The binder covers a surface made of strands and neighbouring loops on a YopX domain-containing protein from Aliiroseovarius. The binder is a nanobody of 119 residues, numbered here sequentially along the chain, as the target is, and not by an antibody scheme.

Target sequence: MQVSLSKIINSSTFECSLGSFSAQLIGAKSYNVGDFFELDTTEVFERDLNLFQSVDEPGIIWDGERNWLTGILENILDRDTAILRIHDSQLLFEYSGSLVGFKDLPVSLMAMRLQLFPIEY

Starting nanobody: QVQLVESGGGLVQPGGSLRLSCAASGSSFSQYAMGWYRQAPGEQRESVASMRRNGRTKYADSVKGRFTISRDNAKNTVALQMNSLKPEDTAVYYCHAIVSEGNRLESYWGQGTQVTVSS

A model of the two together, with the target as the first chain:
Amino acid sequence: MQVSLSKIINSSTFECSLGSFSAQLIGAKSYNVGDFFELDTTEVFERDLNLFQSVDEPGIIWDGERNWLTGILENILDRDTAILRIHDSQLLFEYSGSLVGFKDLPVSLMAMRLQLFPIEY
Amino acid sequence: QVQLVESGGGLVQPGGSLRLSCAASGSSFSQYAMGWYRQAPGEQRESVASMRRNGRTKYADSVKGRFTISRDNAKNTVALQMNSLKPEDTAVYYCHAIVSEGNRLESYWGQGTQVTVSS
């Protein structure tokens, strides 16, 4: 998922148009407000994926310990790999269980750590 | 736009090895995942192996322990080392990439390379 940083709070905490998040910056030595990055996540375990009846506020919330990513679940590859749609943005993630039957459902996923990668030219 | 170019296919005896390579190129290049699919005649295309940008790998159960996916970030390539090949591995192998283009993920496919395992 490509994001532009709207605010740099500290060395590991940022804002974009989707909300606030905590991430590890990979391979970049300097960054500024307005810079673009690839936002990525680690594997999602069964307890870290929550289904909801509806999505009132899609986005990213950093609660001081965890990142919560809320949107609509999509599936493009196989039974355990899906895309989370957050507004017009898409995040690829892998799930330790099966995603069969969850397509097009509203979800929130928890990530202890996100990763930011530089955009390659 | 991203272009994917496969190489390394061919004819090999059962128990043999092949190494497939896929190079990705284009004006905007932010790989989210790269990998390999295969399709045998009369069958649906199936996932074989994939690697995410963070180095995480996944394999089809039928190839675990025999196939190894690897990536060279300096050359923007992904490779599939195929060992202990069996006749059922005979298929067209497709390079696949998921690329971030702005706020969207886009899927790109290579033209495919034939792998034939027969005595």

In the starting complex, the nanobody's three CDR loops meet a hydrophobic patch formed by target Ile83, Leu91 and Leu92, bordered by acidic residues including Glu38, Asp40, Asp78, Asp80 and Glu94. All structures and outcomes here come from computational prediction, and none has been confirmed by experiment. Every mutation is in the nanobody, and each design is built from and compared with the current lead, initially the starting sequence.

## Design 1: Lys58Arg

Lys58, in CDR2, forms salt bridges with target Asp78 and Asp80 and a hydrogen bond with Thr81. The Lys58Arg design ranks about the same, so the lead is unchanged. Arginine pairs with target Glu94 instead, suggesting that this acidic area offers a positive side chain alternative partners.

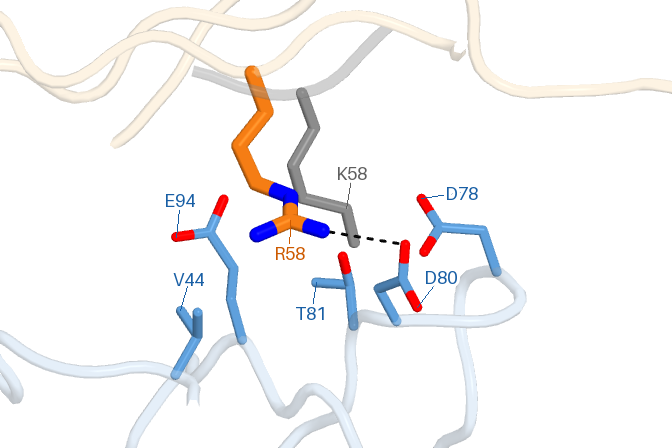
Lys58Arg near target Asp78, Asp80, Thr81 and Glu94, with the old side chain gray, the new one orange and target residues blue. Only one of the repeated predictions is pictured each time, with dashes for its possible hydrogen bonds; the text counts only contacts that most of the models share.

## Design 2: Lys58Gln/Ser100Val

Lys58Gln/Ser100Val replaces the same lysine and a CDR3 serine that hydrogen-bonds to target Glu38. The pair is predicted to impair binding and is dropped. The model cannot place this nanobody reliably. Losing either the charge or the hydroxyl could be responsible.

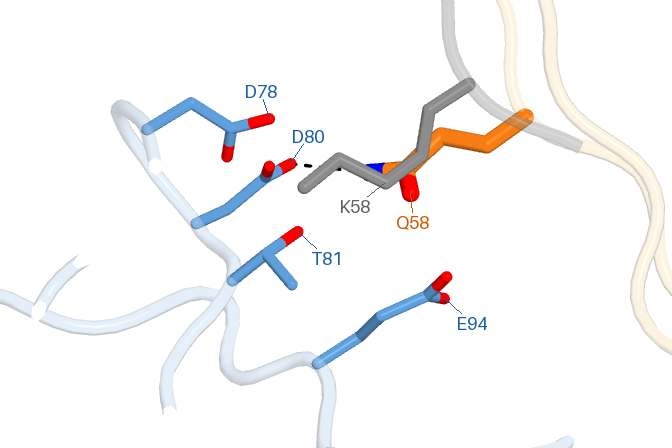
Lys58Gln with target Asp78, Asp80, Thr81 and Glu94.

## Design 3: Tyr32Ile/Arg53Asp

Tyr32, in CDR1, rests against target Asp40 and Leu92 and hydrogen-bonds to the backbone of Met1 and Leu39. Arg53, in CDR2, lies against target Glu38 and Phe117. With Tyr32Ile/Arg53Asp, the design ranks worse and is discarded. Again, its position on the target is uncertain. Aspartate near Glu38 may be repelled, although the two mutations cannot be judged separately.

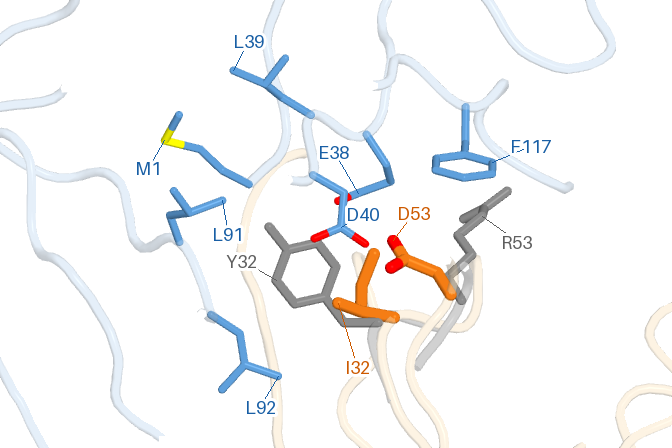
Tyr32Ile/Arg53Asp laid onto the earlier pose, with target Met1, Glu38, Leu39, Asp40, Leu92 and Phe117.

## Design 4: Ala33Arg

Ala33, in CDR1, only grazes target Leu92. Ala33Arg is predicted to bind better and becomes the current lead. Arginine packs against Leu92, while nanobody Ser28, Ser30 and Gln31 gain hydrogen bonds to the target loop containing Pro118 and Glu120. The longer side chain probably fills unused space, and its charge suits the acidic surroundings.

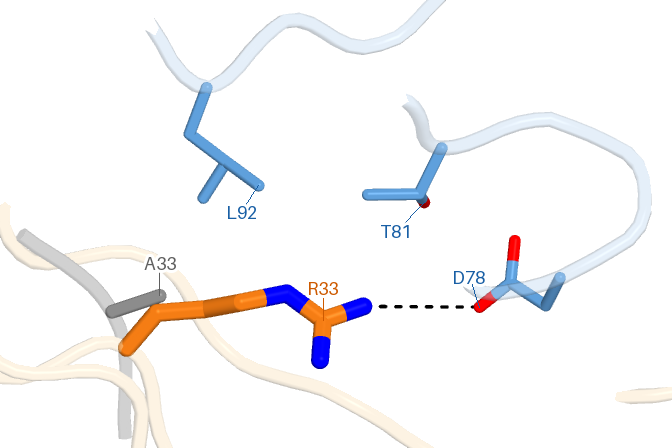
Ala33Arg with target Asp78, Thr81 and Leu92.

## Design 5: Gly102Asn

Gly102, in CDR3, makes only marginal contact with target Gln2. By the model, Gly102Asn is less likely to bind, and glycine stays. Asparagine finds no stable partner, and nanobody Ser47 and Arg56 lose packing against target Asp78 and Glu43. The loop may rely on glycine's backbone flexibility.

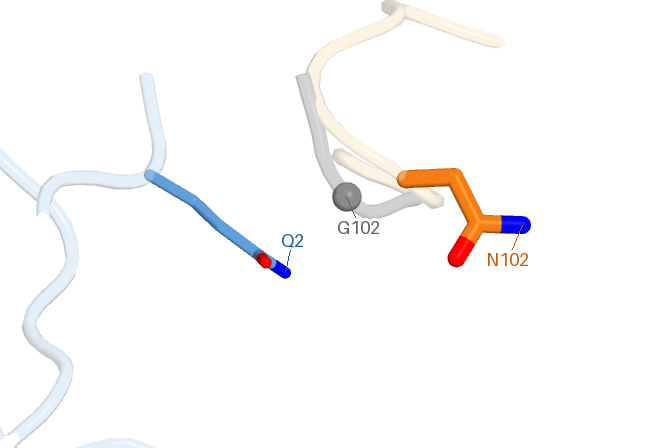
Gly102Asn beside target Gln2.

## Design 6: Arg53Leu

Arg53 still lies against target Glu38 and Phe117. Arg53Leu is predicted to improve binding and joins Arg33 in the lead. Leucine keeps both contacts, nanobody Arg52 gains a salt bridge with target Glu94, and Ser100 engages target Gln2. Arg53 formed no salt bridge, so a compact hydrophobic group may serve better beside the phenylalanine ring.

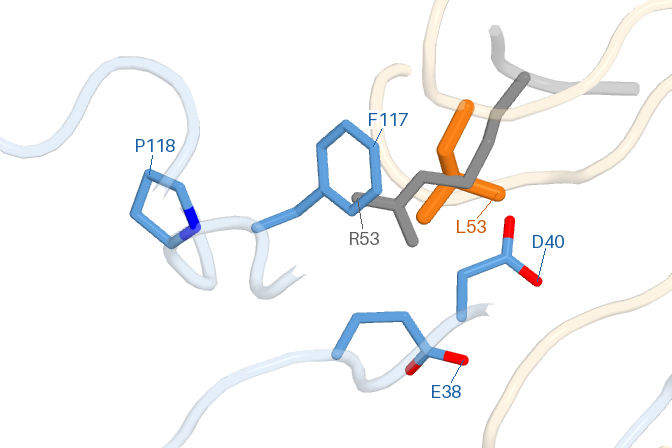
Arg53Leu with target Glu38, Asp40, Phe117 and Pro118.

## Design 7: Ser50Leu/Ile98Thr

Ser50, in CDR2, brushes target Glu94, while Ile98, in CDR3, packs against Leu92. Ser50Leu/Ile98Thr ranks worse and is not kept. Leucine makes only glancing contacts. Threonine still reaches Leu92, but nanobody Arg33 leaves it for a salt bridge with target Glu38, and Asn103 loses target Asp88. Poorer hydrophobic cover of Leu92 is a possible cause, though neither mutation is tested alone.

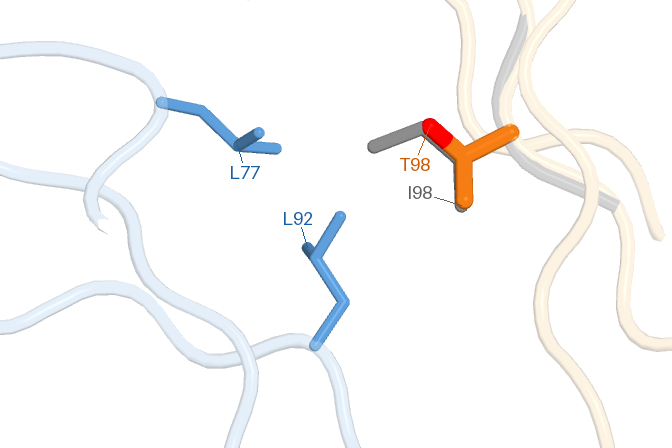
Ile98Thr with target Leu77 and Leu92.

## Design 8: Gly102Asn with Leu53 present

Gly102Asn is now made in the lead carrying Leu53, where glycine again just reaches target Gln2. The design is predicted to bind far worse and is dropped. Asparagine holds no lasting contact, and nanobody Leu53 loses target Glu38 and Phe117. A disturbance in CDR3 appears to spread across the interface.

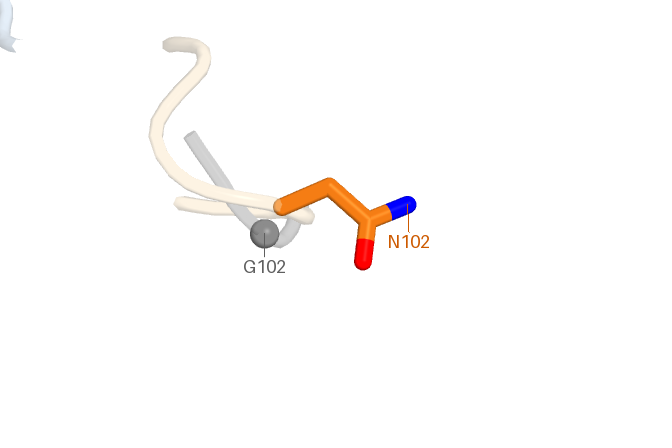
Gly102Asn, with the old binder laid onto the new pose and no target residue close enough to draw.

## Design 9: Gly102Tyr

Gly102Tyr places an aromatic ring at the same position near target Gln2. It ranks worse, leaving the lead as it is. Tyrosine also finds no consistent partner, and nanobody Ser100 loses its backbone hydrogen bond to Gln2. That such different side chains both fall short suggests a need for glycine's small size or flexibility.

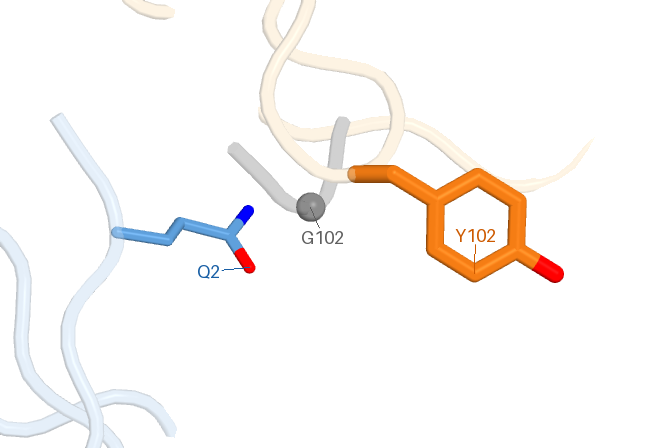
Gly102Tyr beside target Gln2.

## Design 10: Ser30Asn/Tyr32Leu

In the current lead, neither Ser30 nor Tyr32 of CDR1 keeps a stable contact with the target. The model makes Ser30Asn/Tyr32Leu more likely to bind, and both mutations are carried forward. Asn30 hydrogen-bonds to target Glu38, and Leu32 packs against Glu38 and Leu92. Nanobody Arg33 moves off Leu92 to form a salt bridge with target Asp78 and a hydrogen bond with Thr81. The benefit plausibly comes from putting two idle positions to work, but their shares are unknown.

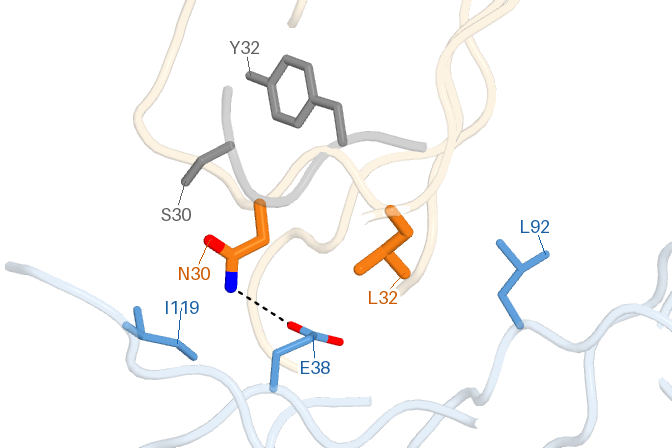
Ser30Asn/Tyr32Leu with target Glu38, Leu92 and Ile119, the old binder laid onto the new pose.

## Design 11: Leu32Thr/Ser100Ala

Leu32 spans target Glu38 and Leu92, and Ser100 hydrogen-bonds to Glu38. Leu32Thr/Ser100Ala ranks far worse and is discarded. Threonine touches only Leu92, and alanine, lacking a hydroxyl, scarcely reaches Glu38. Both mutations loosen the hold on this glutamate, which may explain the size of the drop.

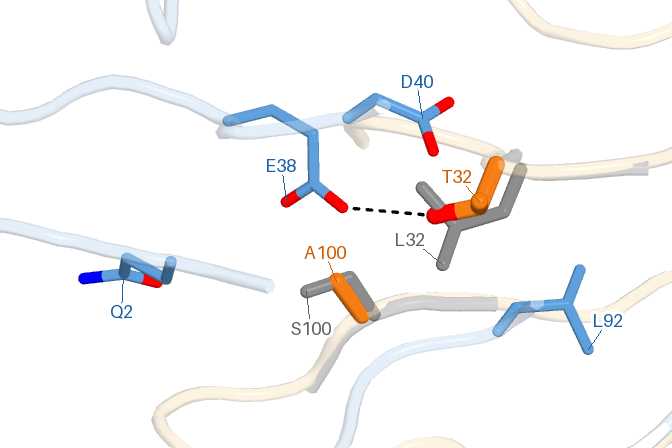
Leu32Thr/Ser100Ala with target Gln2, Glu38, Asp40 and Leu92.

## Design 12: Phe29Leu/Glu101Arg

Phe29, in CDR1, and Glu101, in CDR3, have no persistent target contacts. Phe29Leu/Glu101Arg is predicted to bind better and becomes the lead. The new side chains merely skim target Ile119 and Gln2, respectively, so their own contacts explain little. Nanobody Asn30, however, now packs against target Ile119 and hydrogen-bonds to the backbone of Pro118 and Ile119. Leucine may help reseat CDR1, or the charge reversal may suit the acidic target.

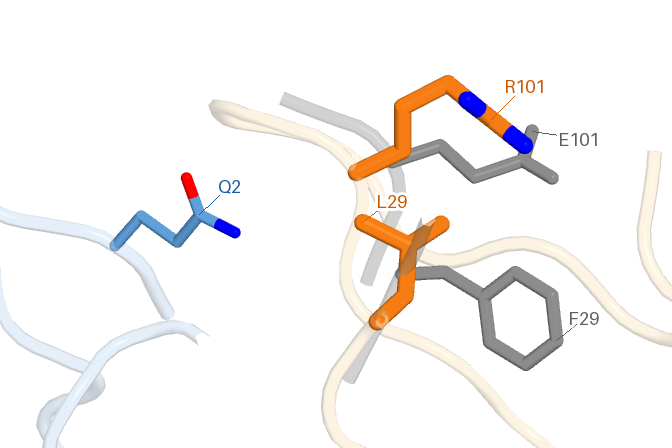
Phe29Leu/Glu101Arg with target Gln2.

## Design 13: Leu32Phe

Leu32 sits against target Glu38 and Leu92. Leu32Phe is predicted to impair binding greatly, so leucine remains. Phenylalanine touches the same two residues, but nanobody Asn30 loses its contacts with target Pro118 and Ile119. The bulkier ring probably displaces CDR1, showing how a mutation can keep its own contacts while costing a neighbour's.

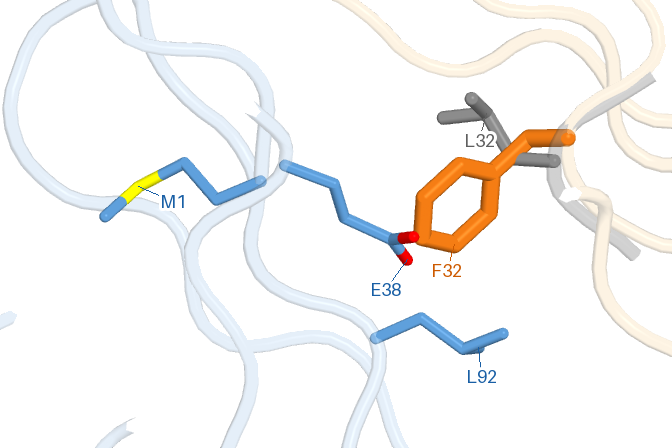
Leu32Phe with target Met1, Glu38 and Leu92, the old binder laid onto the new pose.

## Design 14: Arg52Tyr

Arg52, in CDR2, forms salt bridges with target Asp40 and Glu94, hydrogen-bonds to the Thr41 backbone and packs against Thr42 and Leu92. Arg52Tyr is less likely to bind, by the model, and is not adopted. Tyrosine hydrogen-bonds to target Thr81 and leans on Glu94, while nanobody Asn54 loses hydrogen bonds to target Thr42 and Gln115. A neutral ring apparently cannot replace a charge shared between two carboxylates.

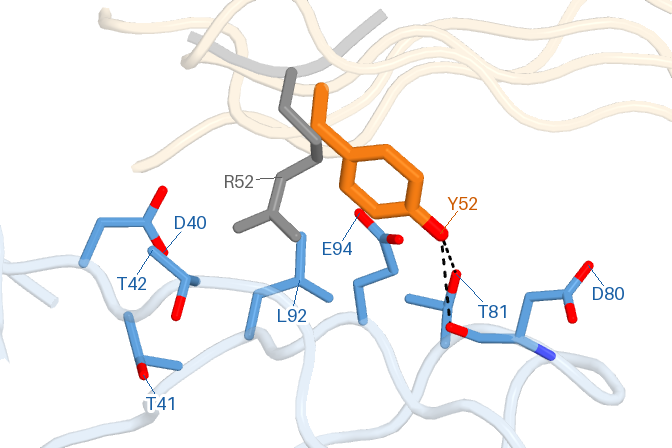
Arg52Tyr with target Asp40, Thr41, Thr42, Thr81, Leu92 and Glu94.

## Design 15: Leu105Lys

Leu105, in CDR3, packs against target Ile83, Gln90 and Leu92, and its backbone hydrogen-bonds to Gln90. The Leu105Lys design ranks far worse, and the lead stands. Lysine retains Ile83 and Gln90 but loses Leu92, and nanobody Asn30 loses its hydrogen bonds to the target's C-terminal backbone. Even on an acidic target, a positive charge seems costly over the hydrophobic patch.

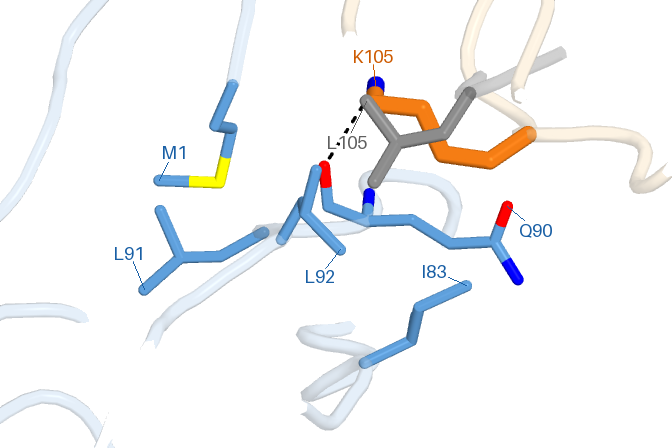
Leu105Lys with target Met1, Ile83, Gln90, Leu91 and Leu92.

## Design 16: Ser100Gln

Ser100 hydrogen-bonds to target Gln2 and Glu38. Ser100Gln is predicted to bind far worse and is dropped. Glutamine makes neither bond, and nanobody Asn30 again loses the target's C-terminal backbone. The site probably needs a short hydrogen-bonding group, consistent with the poorer rankings of the paired designs containing valine or alanine here.

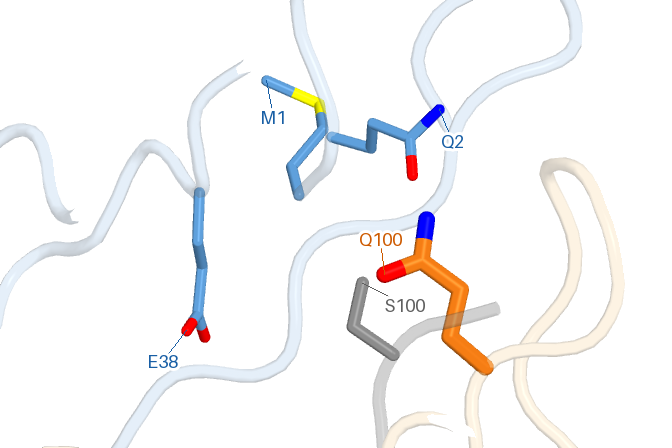
Ser100Gln with target Met1, Gln2 and Glu38.

## What the predictions favor

The best design overall is Design 12, carrying Phe29Leu/Ser30Asn/Tyr32Leu/Ala33Arg/Arg53Leu/Glu101Arg. It ranks far better than the starting nanobody, and its interface is predicted with confidence.

Final nanobody: QVQLVESGGGLVQPGGSLRLSCAASGSSLNQLRMGWYRQAPGEQRESVASMRLNGRTKYADSVKGRFTISRDNAKNTVALQMNSLKPEDTAVYYCHAIVSRGNRLESYWGQGTQVTVSS

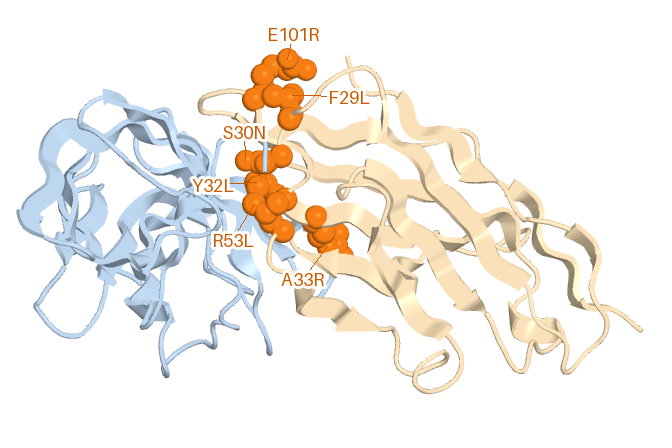
The final complex, with the target pale blue, the nanobody pale orange and side chains that differ from the start as orange spheres.

The predictions favor aliphatic side chains over the target's hydrophobic centre: nanobody Leu32, Ile98 and Leu105 converge on target Leu92, while Leu53 covers Phe117 nearby. Around them, positive side chains meet the target's acids, with Arg33 at Asp78, Arg52 between Asp40 and Glu94, and Lys58 at Asp80 and Glu94. Arginine at 58 ranked about as well in the starting design.

Short polar side chains secure the edges. Nanobody Ser100 bonds to target Gln2 and Glu38, and Asn30 to the backbone of target Pro118, Ile119 and Tyr121, a grip that weakens in several of the poorest designs.

The predictions argue against replacing Gly102, putting phenylalanine at 32, lengthening the side chain at 100, removing the charge at 52 or adding one at 105.